Researcher: The target is an FAD/NAD(P)-binding domain-containing protein from Lactobacillaceae: MGVDFHLNTGVQEITQVGEQFVLSGDNFKLPTDMVFCTAGRIPNVDTIGIQNVGVKTDQHGVIVDDHLQTSNPKIFAMGDVVSTKRPKLTPVAGFEAGYLAGYFNGSTDPIQFKSIPTIVFGQPSLGQVGLPSNIATDDSRYMLITNDMTKWYSYHRLNEPLAKAKVVINRDTETVVGATVLSNHADYLINILTMMIDQHMKIGDFNREILAYPTLASDVQYLI

The starting nanobody is: QVQLQESGGGLVQAGDSLRLSCAASGRTTDNTRMGWFRQAPGKEREFVAASIGDYTIYDSVKGRFTISRNNAKNTVYLQMNSLKPEDTAVYYCVASLGRGGGYISLRDPDNYWGQGTQVTVSS

Structure prediction before any mutation:
Amino acid sequence: MGVDFHLNTGVQEITQVGEQFVLSGDNFKLPTDMVFCTAGRIPNVDTIGIQNVGVKTDQHGVIVDDHLQTSNPKIFAMGDVVSTKRPKLTPVAGFEAGYLAGYFNGSTDPIQFKSIPTIVFGQPSLGQVGLPSNIATDDSRYMLITNDMTKWYSYHRLNEPLAKAKVVINRDTETVVGATVLSNHADYLINILTMMIDQHMKIGDFNREILAYPTLASDVQYLI
Amino acid sequence: QVQLQESGGGLVQAGDSLRLSCAASGRTTDNTRMGWFRQAPGKEREFVAASIGDYTIYDSVKGRFTISRNNAKNTVYLQMNSLKPEDTAVYYCVASLGRGGGYISLRDPDNYWGQGTQVTVSS
Repeated sequence: MGVDFHLNTGVQEITQVGEQFVLSGDNFKLPTDMVFCTAGRIPNVDTIGIQNVGVKTDQHGVIVDDHLQTSNPKIFAMGDVVSTKRPKLTPVAGFEAGYLAGYFNGSTDPIQFKSIPTIVFGQPSLGQVGLPSNIATDDSRYMLITNDMTKWYSYHRLNEPLAKAKVVINRDTETVVGATVLSNHADYLINILTMMIDQHMKIGDFNREILAYPTLASDVQYLI
Repeated sequence: QVQLQESGGGLVQAGDSLRLSCAASGRTTDNTRMGWFRQAPGKEREFVAASIGDYTIYDSVKGRFTISRNNAKNTVYLQMNSLKPEDTAVYYCVASLGRGGGYISLRDPDNYWGQGTQVTVSS
């Protein structure tokens, strides 16, 4: 409530007048005290003159600090426009938006990103999170566990034509640090594994959980 | 509840191969996780490989060691190829009655251990 929408209105320029900013374009000007830039990719920010208000950029986007604040303390950036090595995905942008909401409600902690799983939908689908399996073979701290689940009861019962998983374990911490899953249900499986990685769950602790059995989820205990 | 007997250790020269065997008796099933740890002088016991059933095989020593299992004989084997002096250790068989896949945690309270077999690799 209290939000004005200006649909079909392209911002062409941002200028600073005193303590306010003026957003302008074809037949409009909009003064405001604060700007949240969520628009477009790198070239779009260059065309609206973000440098006119002291915002630094690089070849990958807008430079922000650990609070998503740009070099101008009244301007914040999130989503695809941000200069980052992280994947530019919708759930990541949503996480950044939630962070900023908390920041403006008084939280001053720096943003802390979690593991970012990816999924390629297909028949079967492919999920990936964390440390890649090729790094596991090059570093003695890690162990790679490979399973073919195609004939496991839960997968066979569902007539999955091909199900395979690779899990990377840190030997010193006894935790899962990476996973790759090929299955028609890779989306569910990779999200379970992502939560284990982010919570630093010890393999022994997970294996002692009481899970609904037999299910694809309870079978994760046998992948590690 | 579970008794494990290792065999096949000994003194070999670098580059040799050696096959360890571990026979289990007592309360085991085809799905009992069985595997090998080793302990070099002055070091902690470390995971080498494990098998669950006939199809989970892990090689923690850069492809030189292969685990296999014969469920009819309740026996797990460790084939060690291209042995090096740093492979010198006491090799312990382990059976884990807890749930899990191919990794066996050293600290799992449901682990049963053999008495170990010495493998010595001379340079």

Modeller: All structures and binding effects here are computed, not measured.

Researcher: Numbering each chain sequentially, the binder's CDR3 residue R99 hydrogen-bonds to target N207 and Q221, and G101 to the backbone of target Q221 and I224. Assume R99->Q/G101->Y is introduced. Is binding predicted to drop?

Modeller: Yes, sharply, with no reliable pose. Tyrosine may crowd the close backbone pairing, though either mutation could be responsible.

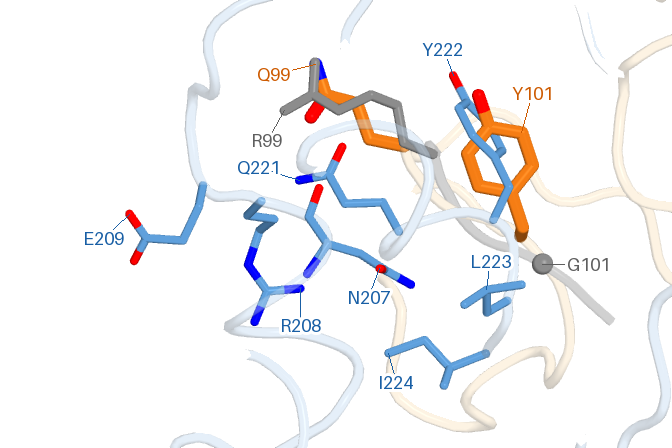
R99->Q/G101->Y overlaid on the starting pose, with old side chains gray, new ones orange and target residues, including N207, Q221 and I224, blue. Only one of the repeated predictions is pictured each time, with dashes for its possible hydrogen bonds; the description keeps to bonds found in a majority of the models.

Researcher: How should I57->L/R99->K compare with the starting design? I57, in CDR2, has no stable contact.

Modeller: Binding is likely improved, making this the current lead. L57 rests against target M143 and I145, while binder Y58 loses I145. K99 keeps arginine's partners and adds a hydrogen bond to target E209's backbone. Either could explain the gain.

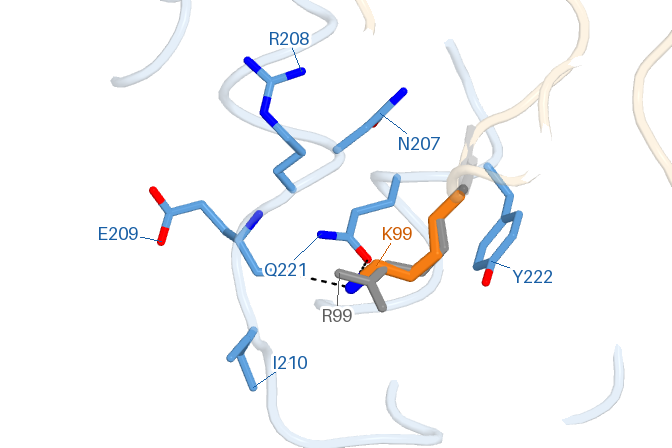
R99->K beside target N207, E209 and Q221.

Researcher: What's the likely effect of T28->I/Y55->F/K99->R? T28 in CDR1 has no lasting contact, and Y55 in CDR2 hydrogen-bonds to target T146's backbone.

Modeller: A predicted loss in binding. I28 stays unengaged, R99 adds bonds to the target backbone, and F55 only grazes target T146 and N147. Removing tyrosine's hydroxyl may be the cost.

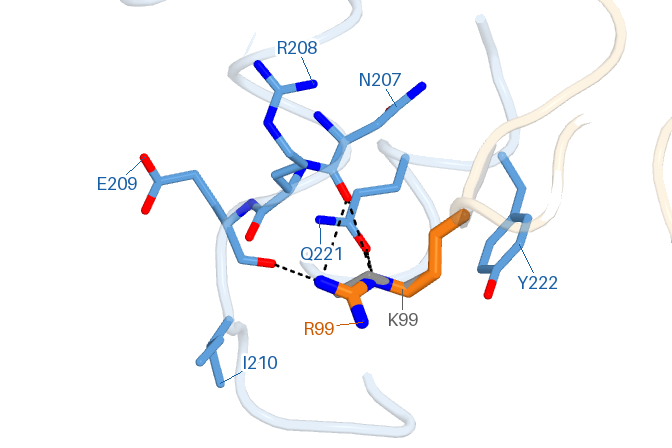
K99->R beside target N207, R208, E209 and Q221.

Researcher: Suppose K99->G/P109->K is introduced. In CDR3, K99 bonds to target N207, E209 and Q221, and P109 leans on target R208. Does predicted binding fall?

Modeller: Yes, steeply, and the pose is uncertain. Glycine may loosen the loop, while K109 could repel target R208.

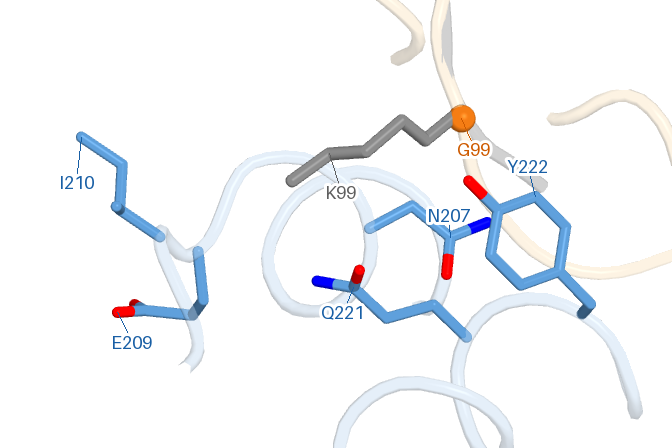
K99->G overlaid on the lead's pose, near target N207, E209 and Q221.

Researcher: What is expected of G100->S/Y103->E/S105->L, all in CDR3? G100 skims the target. Y103 lies against target M143, I169, E174 and I203, hydrogen-bonding to E174 and I224. S105 also bonds to target E174.

Modeller: Binding is expected to be greatly impaired, with no dependable pose. Glutamate probably suits neither that hydrophobic patch nor its acidic neighbour.

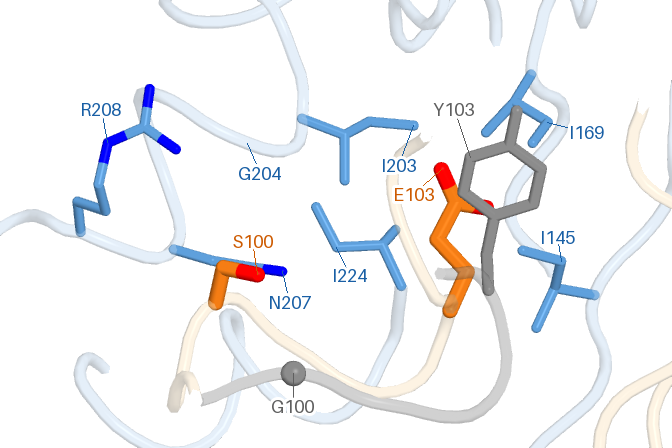
Y103->E/G100->S overlaid on the lead's pose, near target I169, I203 and N207.

Researcher: What would G102->L/Y103->R/L106->I likely do? Flanking Y103, G102 brushes target I224 and L106's backbone bonds to target E174.

Modeller: Predicted binding weakens, and the pose changes. L102 meets target M143, R171 and E174, while R103 and I106 hold no steady contacts. Leucine may be partly filling in for the missing ring.

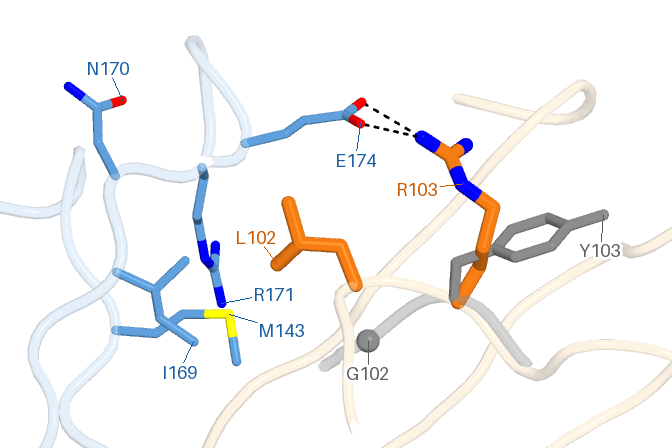
Y103->R/G102->L near target M143, R171 and E174, with the old binder overlaid on the new pose.

Researcher: Assume K99->Q/G101->T/Y103->D. K99 and G101 both bond to target Q221, and Y103 covers the hydrophobic patch. Is binding predicted to drop?

Modeller: Yes, heavily, and no trustworthy pose emerges. Aspartate would replace aromatic packing with a charge, and branched threonine may fit poorly, but their effects can't be separated.

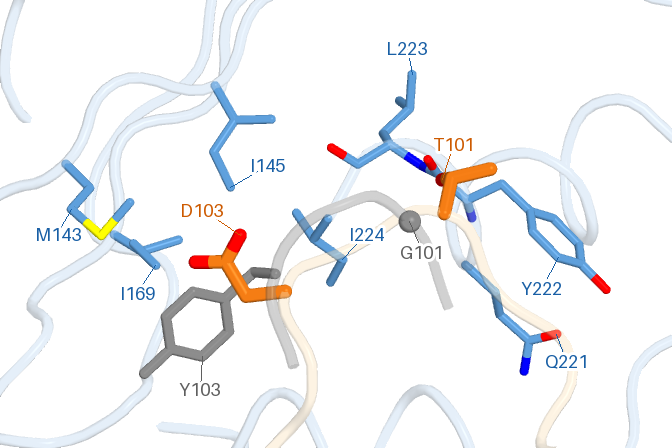
Y103->D/G101->T overlaid on the lead's pose, near target M143, I169 and Q221.

Researcher: How should I52->R/G98->L/G101->S compare with the current lead? I52 in CDR2 and G98 in CDR3 lack stable contacts, while G101 pairs with target Q221's backbone.

Modeller: Predicted binding improves, so this mutant becomes the current lead. R52 touches target Y222, and L98 covers target G204, N207 and R208. S101 nestles against target I145, L223 and I224, hydrogen-bonding to I224's backbone. Elsewhere, binder R107 gains a bond to target R171, while K99 and Y103 lose theirs to target E209 and E174, respectively. The added packing plausibly outweighs those losses.

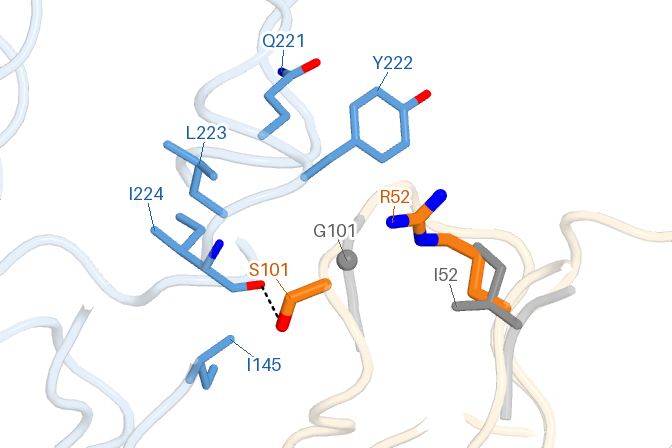
G101->S/I52->R beside target I145, Y222, L223 and I224.

Researcher: What's the likely effect of D108->E/P109->I/D110->P? Both CDR3 aspartates form salt bridges with target R208, which P109 lightly touches.

Modeller: A large predicted loss, leaving the pose unresolved. Glutamate keeps its charge but reaches further, one acid disappears, and moving the proline probably reshapes the loop.

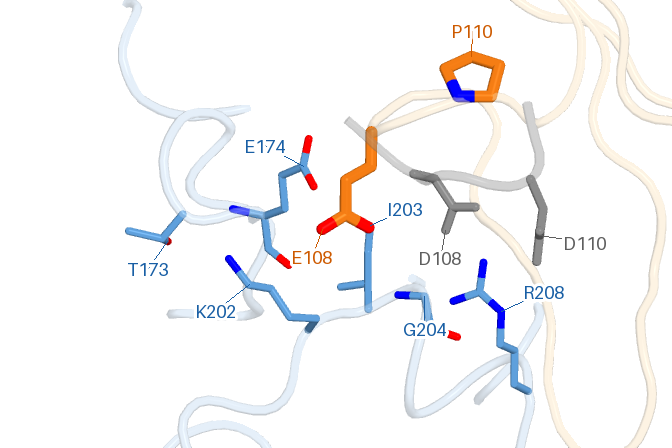
D108->E/D110->P overlaid on the lead's pose, near target G204 and R208.

Researcher: Take D59->W/S101->W/D108->W. D59 in CDR2 forms a salt bridge with target R171, as D108 does with target R208, and S101 sits against target I224. Does predicted binding drop?

Modeller: Yes, greatly, without a convincing pose. Tryptophan can make neither salt bridge and is probably too bulky to replace S101.

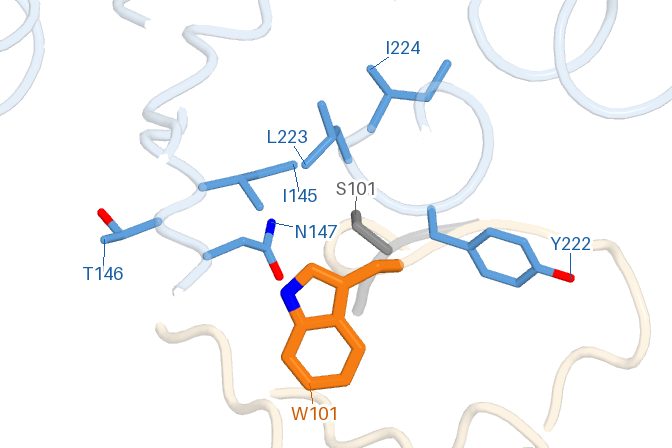
S101->W beside target I145, L223 and I224.

Researcher: Give the expected outcome of S101->H/R107->K/P109->Y. S101 bonds to target I224, and P109 grazes target R208. R107, also in CDR3, forms a salt bridge with target E174 and bonds to the backbone of target R171 and D172.

Modeller: Modelled binding is much poorer than the current lead's, and the placement is unclear. Lysine keeps the charge but offers fewer hydrogen bonds than arginine, and either new ring could clash.

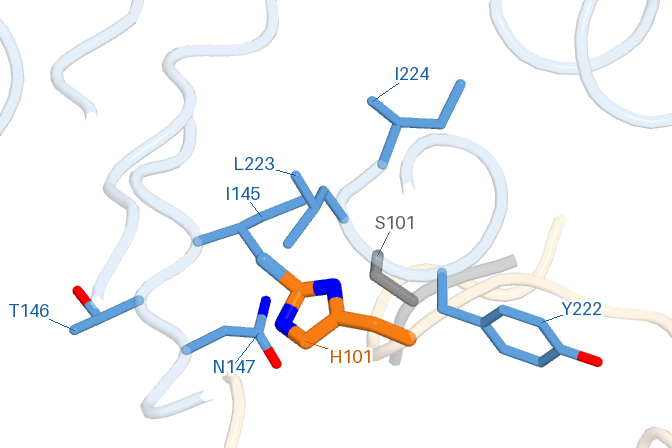
S101->H beside target I145, L223 and I224.

Researcher: What would T29->F/G102->L/S105->A likely do? T29 in CDR1 and G102 have no persistent contacts, and S105 rests on target E174.

Modeller: Binding is predicted to rise, and this becomes the current lead. A105 touches target I203 as well as E174, perhaps because a methyl group suits that hydrophobic edge. F29 and L102 make no stable contacts, and binder R52 and Y55 lose their hold on the target, so contacts explain the gain only partly.

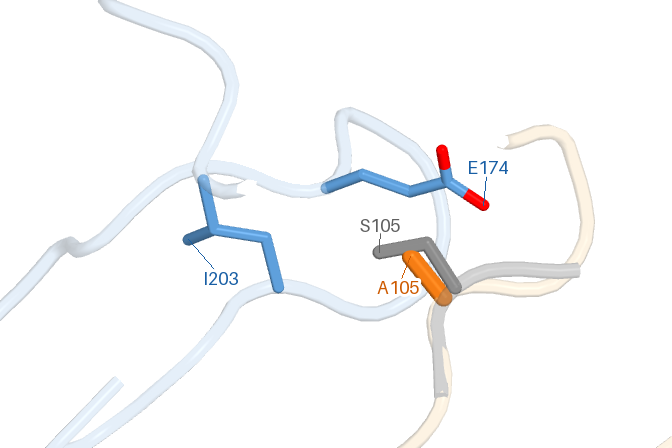
S105->A beside target E174 and I203.

Researcher: Assume Y58->L/L98->E/P109->G. Y58 in CDR2 brushes target M143, L98 covers target G204, N207 and R208, and P109 also meets R208. Is binding predicted to fall?

Modeller: Yes, by a wide margin, with no settled pose. Glutamate may be a poor substitute for leucine's nonpolar packing, even near arginine, and glycine would sacrifice proline's rigidity.

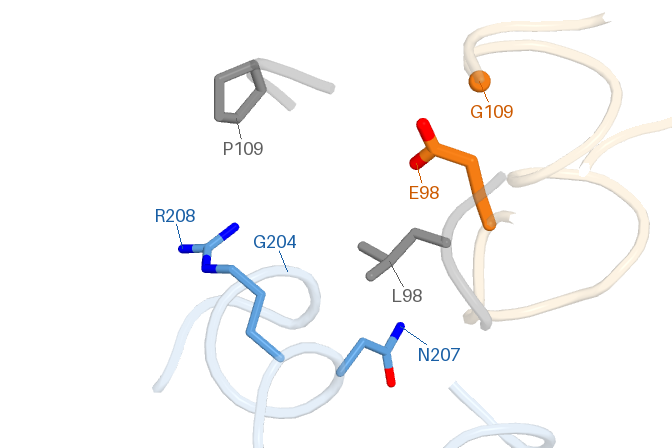
L98->E/P109->G beside target G204, N207 and R208.

Researcher: How should L98->G/L106->M/D108->E compare with the current lead? L98 and D108 both engage target R208, and L106's backbone bonds to target E174.

Modeller: Predicted binding is severely impaired. None of the new residues keeps a steady contact. Binder D110 also loses its salt bridge to target R208, and binder R107 its bond to target R171, suggesting that these loop contacts support one another.

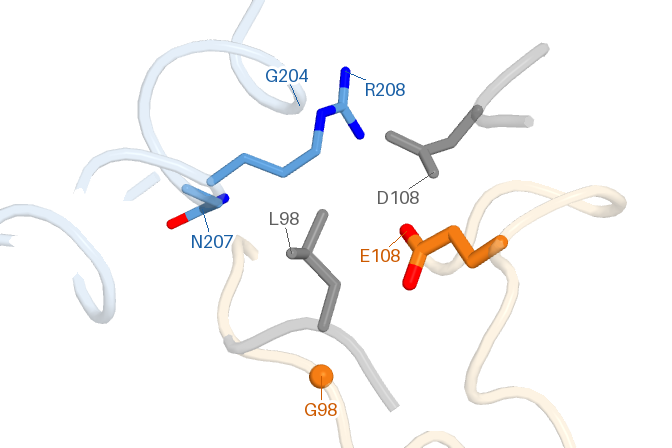
L98->G/D108->E beside target G204, N207 and R208.

Researcher: What's the likely effect of S101->T/Y103->R/D108->T? S101 bonds to target I224, Y103 now lies on target M143, I145 and I169, and D108 pairs with target R208.

Modeller: A large predicted loss, with no credible pose. Placing a charge on the hydrophobic patch and removing a salt bridge could both contribute, as could threonine's extra methyl.

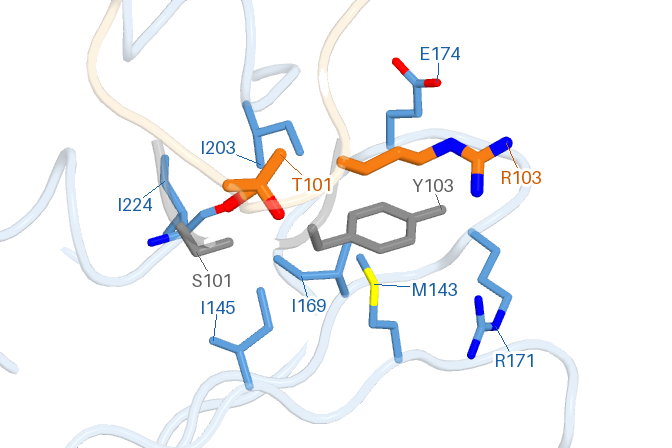
S101->T/Y103->R beside target M143, I145, I169 and I224.

Researcher: Which design is best overall?

Modeller: The current lead, carrying T29->F/I52->R/I57->L/G98->L/R99->K/G101->S/G102->L/S105->A. It is predicted to bind far better than the starting design, with a confidently modelled interface: QVQLQESGGGLVQAGDSLRLSCAASGRTFDNTRMGWFRQAPGKEREFVAASRGDYTLYDSVKGRFTISRNNAKNTVYLQMNSLKPEDTAVYYCVASLLKGSLYIALRDPDNYWGQGTQVTVSS

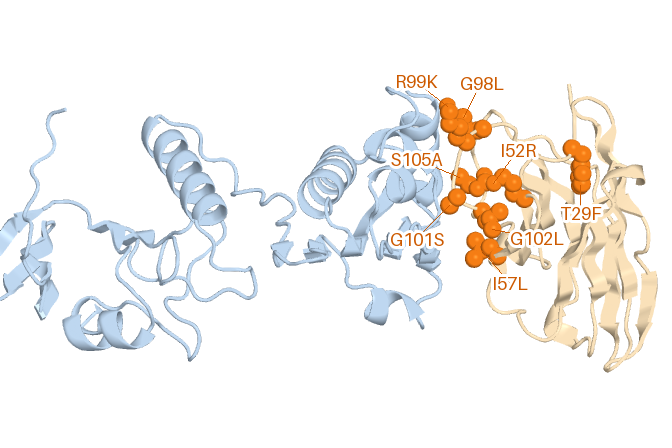
The final complex, with the target pale blue, the binder pale orange and mutated side chains as orange spheres.

Researcher: What does this target want from a binder?

Modeller: The predictions favor an interface carried by CDR3. Aromatic Y103 covers target M143, I145 and I169, with binder F47 and L57 also meeting M143. Small S101 bonds to the target's terminal I224, K99 lies along target Q221 and Y222, and compact A105 fits beside target I203. Nonpolar L98 and P109 join acidic D108 and D110 around target R208, while binder R107 and D59 complement target E174 and R171, respectively.

They disfavor bulky or branched residues at binder position 101, charge at 103, glutamine or glycine at 99, and disturbing L98, D108 or P109. Because every mutant combines mutations, each single-position preference remains an inference.